Biochemist: The target is the bacterial large ribosomal subunit protein bL17: MRHGVKTSKLQRNASHRRALLANQACSLILNGRITTTLAKAKALRPYVEKLITLAKRGDVHSRRLATATIHNTTAVKRLFDEIAPLCAERKGGYTRIVKLGQRLTDSALVAMIEIIDLPREAAEKEEAPATTEATA

The starting design is a 68-residue minibinder: NPKEESAQALKDIFLFAMPELAKMPEEEFIESLEIMRKAGFFADFPSEDAIQQLLLNEWRRLRRELQQ

Structure prediction before any mutation:
């Protein structure tokens, strides 16, 4: 048997770099916003926006692709079932970065990145059954 | 260079996913490349055709290994 893949050393380094980006994407998807350095927010934005574009297709093939790349089924479910429908009419620009200034400890520029159309809290909590007493 | 860093991170992600993607038939993988291109995954690469060919070559290499 031929062992045809000998890029495992580079793939392990790439796996760590991939895992960091994928973990930040999952956090953003699951929480709707995260705070990080400005540099990391700028790196994350194009990836998450492409994931949202992929999820807007909504088909099983696109979901399989997303799962293969981010390996978090809860995040993929939210991305496809909740975030993509909310972004359906938006044509790109699904995220916003807000600069929060420098940290005193290391002078890093801090930013918040958020998914624009995702509500921050359960604004859609269900009404208690509001059947009128006047009739029936 | 932000563009090169973005492209490298995406390449790393796709190469990591490739063993799973190699389990699908070639027709499905070619469709996957088109889906990713339409979603903009290749936009930051110097040549979208080159990165797609690189991924297809890697897919074919892994697919041949699975046939053994």
């Amino acid at each position: 048997m031929r062992h045809g893949v000998k890029t495992s050393k580079l793939q392990r380094n790439a796996s760590h770099r991939r895992a960091l980006l994928a973990n930040q994407a999952c956090s953003l998807i699951l929480n709707g916003r995260i705070t990080t350095t400005l540099a990391k927010a700028k790196a994350l934005r194009p990836y998450v926006e492409k994931l949202i574009t992929l999820a807007k297709r909504g088909d099983v093939h696109s979901r399989r692709l997303a799962t293969a790349t981010i390996h978090n089924t809860t995040a993929v479910k939210r991305l496809f079932d909740e975030i993509a429908p909310l972004c359906a009419e938006r044509k790109g620009g699904y995220t916003r970065i807000v600069k929060l200034g420098q940290r005193l400890t290391d002078s890093a520029l801090v930013a918040m990145i958020e998914i624009i159309d995702l509500p921050r809290e359960a604004a859609e909590k269900e009404e208690a059954p509001a059947t009128t007493e006047a009739t029936a | 260079n932000p563009k090169e860093e973005s492209a490298q991170a995406l390449k790393d992600i796709f190469l990591f996913a490739m063993p799973e993607l190699a389990k699908m038939p070639e027709e499905e993988f070619i469709e996957s490349l088109e889906i990713m291109r339409k979603a903009g995954f290749f936009a930051d690469f110097p040549s979208e055709d080159a990165i797609q060919q690189l991924l297809l070559n890697e897919w074919r290499r892994l697919r041949r290994e699975l046939q053994q």

Structural biologist: All structures and binding outcomes here are computed predictions, not measurements.

Biochemist: The first trial changes binder Met36 to Phe, in helix 2, where the methionine only grazes target Leu65. Does that make a better binder?

Structural biologist: Yes, it is predicted to. The ring packs against target Leu65 and Thr69, probably filling hydrophobic space that methionine leaves open. This variant becomes the parent for further changes.

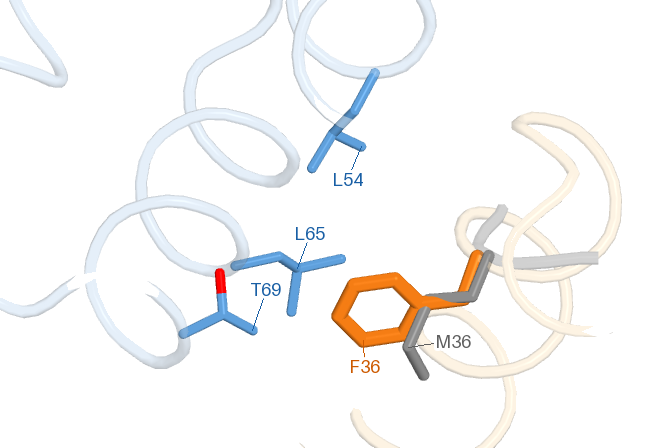
Binder Met36 to Phe, with the old side chain gray, the new one orange, and target Leu54, Leu65 and Thr69 blue. Throughout, dashed lines are the polar contacts of just the one model drawn; the text counts only contacts that most of the models share.

Biochemist: In helix 1, binder Ile13 rests against target Leu21, Tyr47 and Thr69. Does Ile13 to Asn improve the fit?

Structural biologist: No, predicted binding worsens greatly. Asparagine hydrogen-bonds to the backbone of target Thr69 but gives up the packing, which suggests this spot needs a nonpolar side chain.

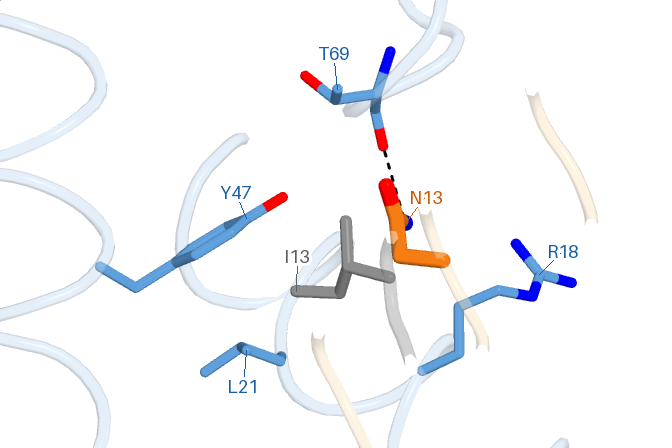
Binder Ile13 to Asn, with target Arg18, Leu21, Tyr47 and Thr69.

Biochemist: Binder Leu10, in helix 1, touches target Tyr47 and Lys50. How does Leu10 to Phe affect binding?

Structural biologist: It boosts predicted binding and joins the parent. Phenylalanine keeps target Lys50 and reaches Leu65. The binder shifts, bringing its Glu5 and Ala9 onto target Pro46 and its Ser6 into a hydrogen bond with target Lys50. The larger side chain may seat the whole helix better.

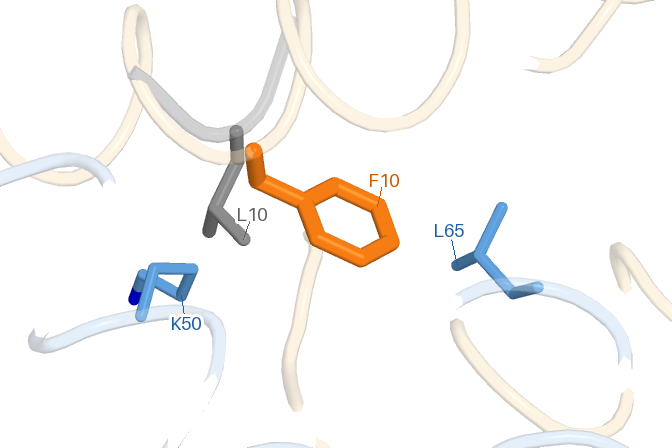
Binder Leu10 to Phe, with target Lys50 and Leu65 and the old binder overlaid on the new pose.

Biochemist: Binder Asp12 forms salt bridges with target Arg17 and Arg18 and touches Tyr47. Can the Asp12 to Ile variant out-bind the parent?

Structural biologist: No, it falls far short in the prediction. The pose moves, and isoleucine only leans on target Arg18. That arginine pair probably needs a negatively charged partner.

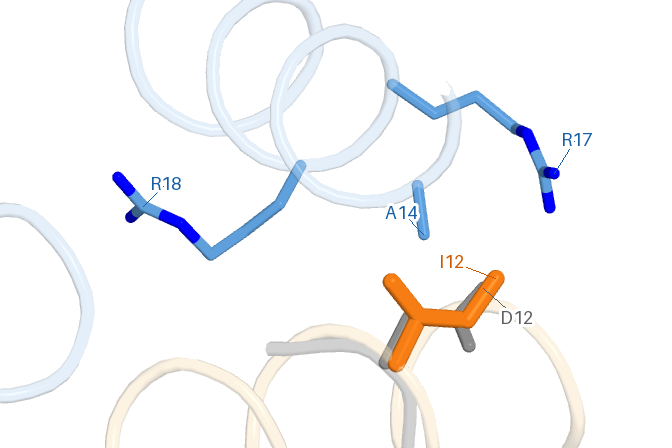
Binder Asp12 to Ile, with target Ala14, Arg17 and Arg18 and the old binder overlaid on the new pose.

Biochemist: Farther along helix 1, binder Phe16 contacts target Arg18, Ala19, Ala22, Thr69 and His71. Would Phe16 to Glu give a stronger or weaker binder?

Structural biologist: Weaker, as modelled. In a shifted pose, glutamate forms a salt bridge with target Arg18, which apparently cannot replace the ring's broad packing.

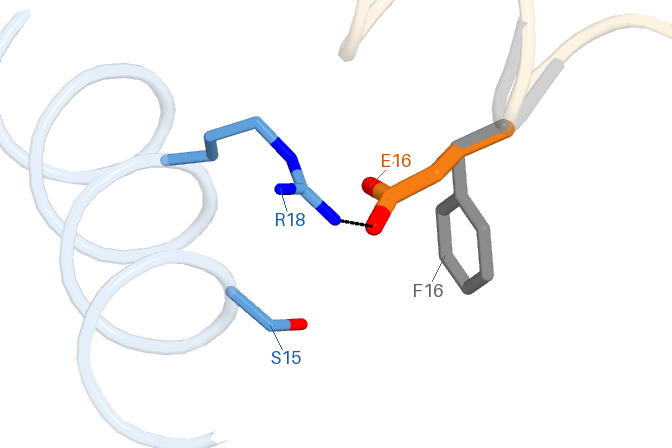
Binder Phe16 to Glu, with target Ser15 and Arg18 and the old binder overlaid on the new pose.

Biochemist: Binder Glu5 touches target Pro46, while binder Phe16 covers that same broad patch. Do Glu5 to Phe and Phe16 to Trp together make a better binder?

Structural biologist: No, a far worse one is predicted. The binder repositions, with its Phe5 on target Arg17 and Ala43 and its Trp16 on just Arg18 and His71. Tryptophan may be too bulky, but either change could be responsible.

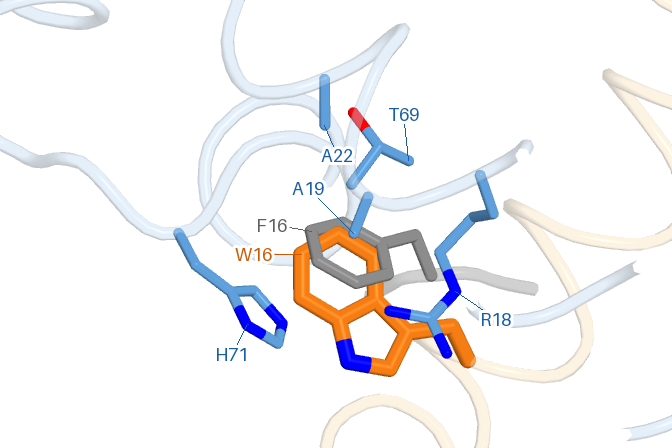
Binder Phe16 to Trp, with target Arg18, Ala19, Ala22, Thr69 and His71.

Biochemist: Binder Ala17, in helix 1, sits against target Ala68 and Thr69, and binder Glu28, in helix 2, forms a salt bridge with target Arg64. Does Ala17 to Phe with Glu28 to Asp improve complementarity?

Structural biologist: No, computed binding drops sharply. The pose changes, the ring lies on target Ala68 and His71, and the shorter aspartate loses the bridge, only brushing target His61. Crowding and the lost charge pair could both contribute.

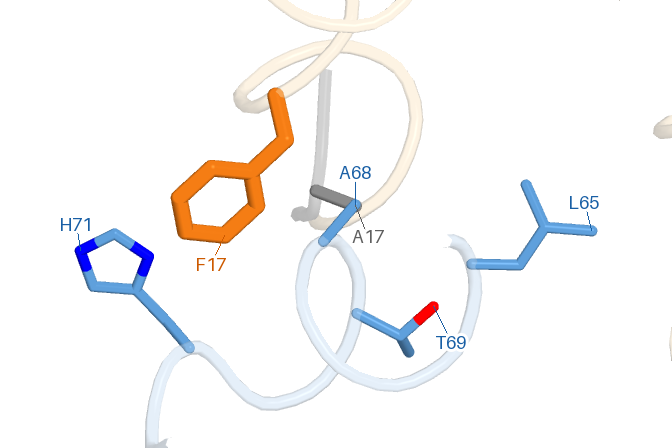
Binder Ala17 to Phe, with target Leu65, Ala68, Thr69 and His71.

Biochemist: Binder Leu21, in helix 1, contacts target Ala68. What does Leu21 to Ile do to binding?

Structural biologist: It severely erodes predicted binding. Isoleucine still touches target Ala68, so that contact doesn't explain the loss. Branching nearer the backbone may cause the accompanying shift in pose.

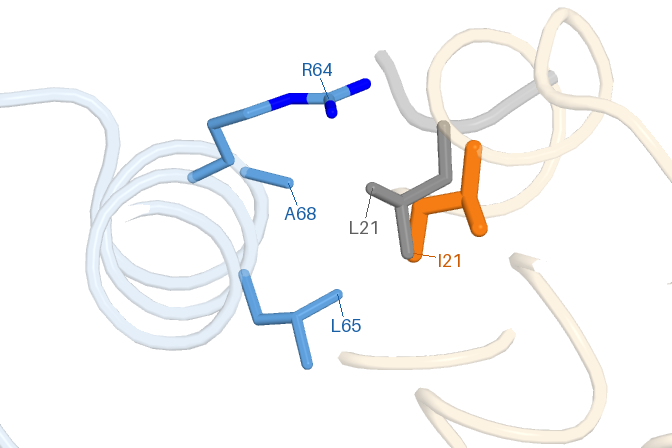
Binder Leu21 to Ile, with target Arg64, Leu65 and Ala68.

Biochemist: Back at binder Ala17, against target Ala68 and Thr69, can Ala17 to Gln alone beat the parent?

Structural biologist: No, it is predicted to fall well short. Glutamine keeps target Ala68 and hydrogen-bonds to His71, but loses Thr69 as the binder moves. Together with the phenylalanine variant, this suggests there is room only for a small residue.

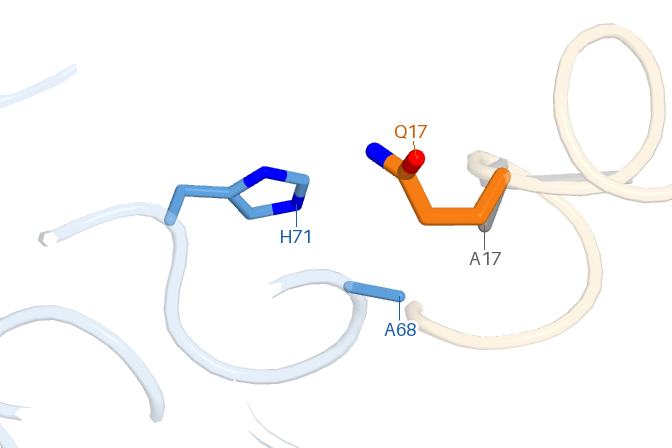
Binder Ala17 to Gln, with target Ala68 and His71 and the old binder overlaid on the new pose.

Biochemist: In the parent, binder Phe36 nestles among target Leu54, His61, Ser62 and Leu65. Would you call Phe36 to Asp stronger or weaker?

Structural biologist: Much weaker, by prediction. The binder cannot be placed reliably, so there are no new contacts to describe. Burying a charge beside the target's leucines is probably costly.

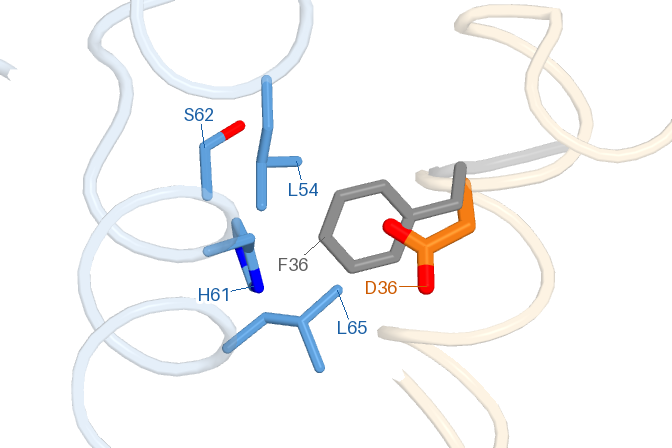
Binder Phe36 to Asp, superimposed on the parent's pose, with target Leu54, His61, Ser62 and Leu65.

Biochemist: Binder Glu20, in helix 1, lies against target Ala68. Does Glu20 to Val make a better binder?

Structural biologist: No, a much worse one in the model. Valine keeps that contact, leaving no obvious local explanation, though the binder shifts off target Pro46. Valine's low helix propensity may play a part.

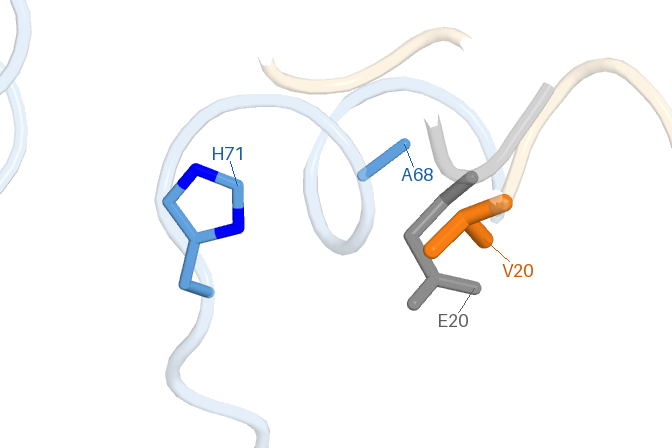
Binder Glu20 to Val, with target Ala68 and His71.

Biochemist: Binder Leu15, also in helix 1, touches target Arg18. Does Leu15 to Ile improve the interface?

Structural biologist: No, predicted binding is about the same, so the parent keeps leucine. Isoleucine makes no consistent target contact, while binder Phe16 gains a backbone hydrogen bond to target Arg18. The leucine's contact seems dispensable.

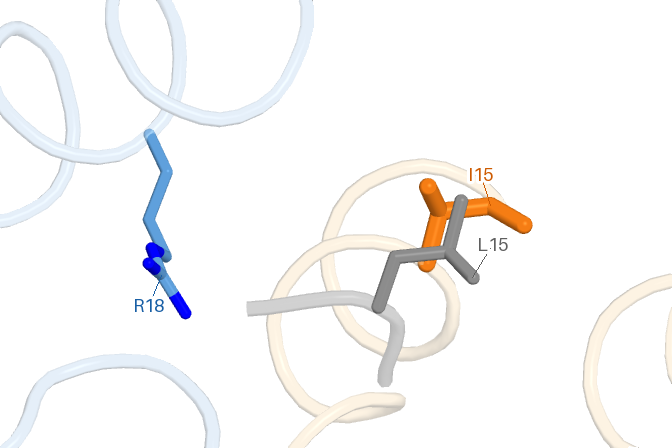
Binder Leu15 to Ile, with target Arg18.

Biochemist: Binder Ile13 now packs against target Tyr47, Lys50, Leu51, Leu65 and Thr69, and binder Phe36 against Leu54, His61, Ser62 and Leu65. How does Ile13 to Met with Phe36 to Leu alter binding?

Structural biologist: It erodes modelled binding. Methionine loses target Leu65 and a backbone hydrogen bond to Thr69, while leucine only skims target Leu54, Ser62 and Leu65. Both remain hydrophobic, so shape probably matters, though their effects can't be separated.

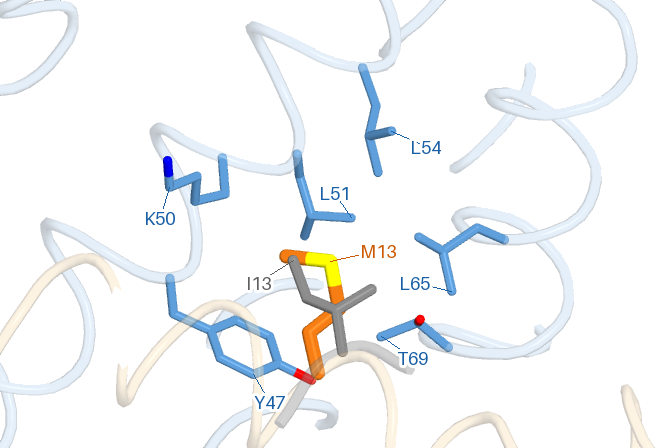
Binder Ile13 to Met, with target Tyr47, Lys50, Leu51, Leu54, Leu65 and Thr69.

Biochemist: Binder Phe14, in helix 1, touches target Leu65, and binder Ile35, in helix 2, touches target His61. Can Phe14 to Val with Ile35 to His out-bind the parent?

Structural biologist: Yes, it is expected to, and both changes carry forward. Valine retains target Leu65, while histidine keeps target His61 and adds packing and a hydrogen bond with Asp59, in a target loop. That bond is a plausible reason, but this trial isolates neither change.

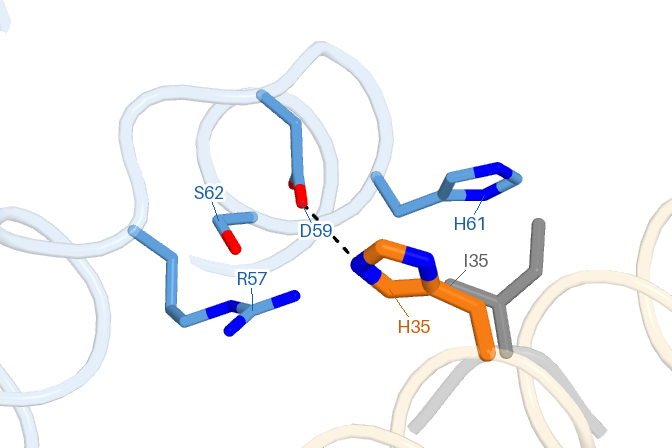
Binder Ile35 to His, with target Arg57, Asp59, His61 and Ser62.

Biochemist: With binder His35 engaging target Asp59 and His61, would His35 to Arg be stronger or weaker?

Structural biologist: Far weaker, the prediction says. Arginine hydrogen-bonds to target His61 but misses Asp59, and binder Asp12 loses its bridge to target Arg18. Histidine's compact shape may suit this site better than a long, positive side chain.

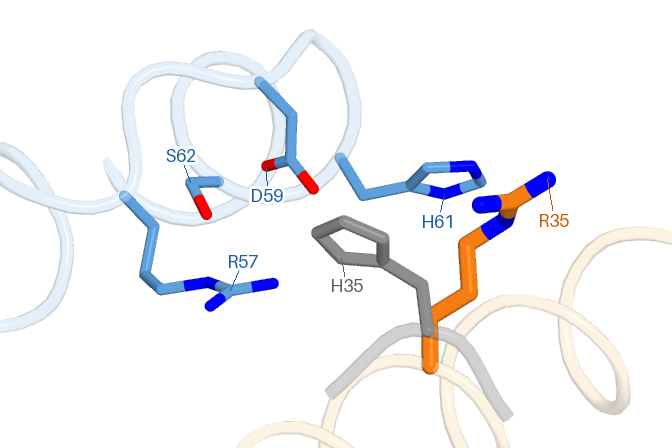
Binder His35 to Arg, with target Arg57, Asp59, His61 and Ser62.

Biochemist: Binder Ser6 hydrogen-bonds to target Lys50, as binder His35 does to target Asp59. Do Ser6 to Tyr and His35 to Glu make a better binder?

Structural biologist: No, a far worse one, as computed. Both bonds disappear in a shifted pose, leaving tyrosine on target Thr53 and glutamate on His61. Tyrosine's bulk or repulsion between glutamate and target Asp59 could be to blame.

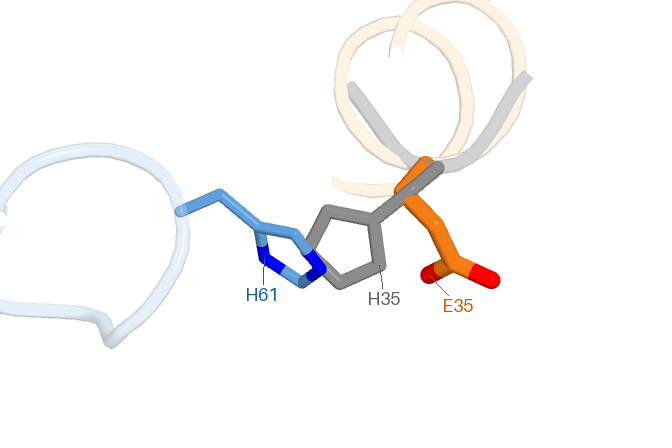
Binder His35 to Glu, with target His61 and the old binder overlaid on the new pose.

Biochemist: Binder Ala9 touches target Pro46, and binder Ile13 sits among target Tyr47, Lys50, Leu51, Leu65 and Thr69. Does Ala9 to Ser with Ile13 to Arg improve complementarity?

Structural biologist: No, predicted binding worsens greatly, and no trustworthy arrangement emerges. Arginine probably suits that largely nonpolar site poorly, as asparagine does, but the serine may also contribute.

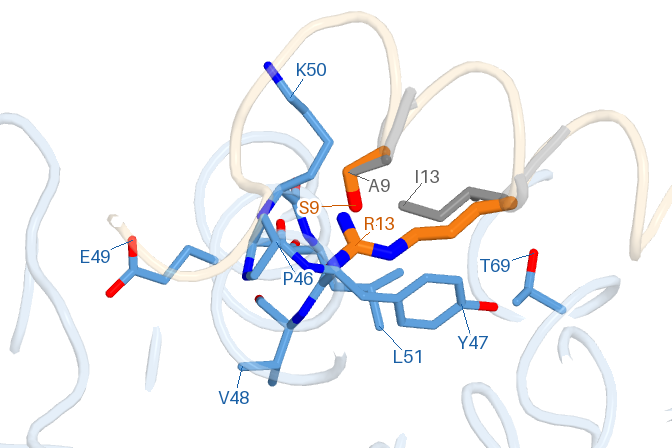
Binder Ile13 to Arg and Ala9 to Ser, superimposed on the parent's pose, with target residues including Pro46, Tyr47, Lys50, Leu51 and Thr69.

Biochemist: Which design comes out best overall?

Structural biologist: The one combining Leu10 to Phe, Phe14 to Val, Ile35 to His and Met36 to Phe. It is predicted to bind far better than the start, with a confidently modelled interface: NPKEESAQAFKDIVLFAMPELAKMPEEEFIESLEHFRKAGFFADFPSEDAIQQLLLNEWRRLRRELQQ

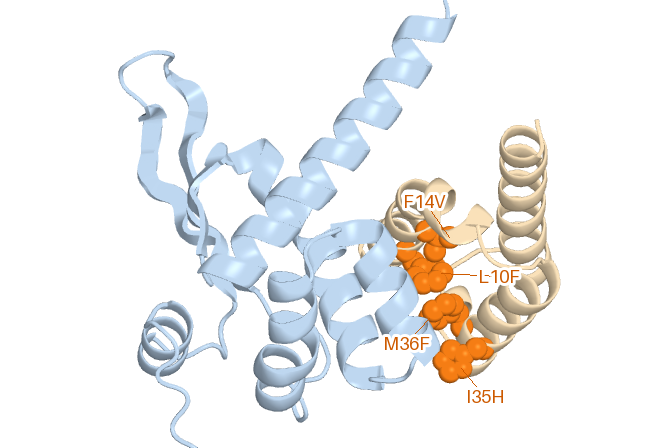
The final complex, with the target pale blue, the binder pale orange and side chains that differ from the start as orange spheres.

Biochemist: What does this target want from a binder?

Structural biologist: The predictions favor close hydrophobic packing around target Leu65, supplied by binder Phe10, Ile13 and Phe36, with binder Phe16 spanning target Arg18, Ala19, Ala22 and Thr69. Around that core, they favor an acid at binder position 12 for target Arg17 and Arg18, histidine at 35 for target Asp59, and little bulk at 17. Binder Ser6 and Glu28 pair with target Lys50 and Arg64, and binder Val14 meets target Leu65, though none of these positions is tested alone.

They disfavor polar or charged residues at binder positions 13, 16 and 36, and the beta-branched replacements tried at 20 and 21. Where a new hydrogen bond or salt bridge comes at the expense of core packing, predicted binding falls.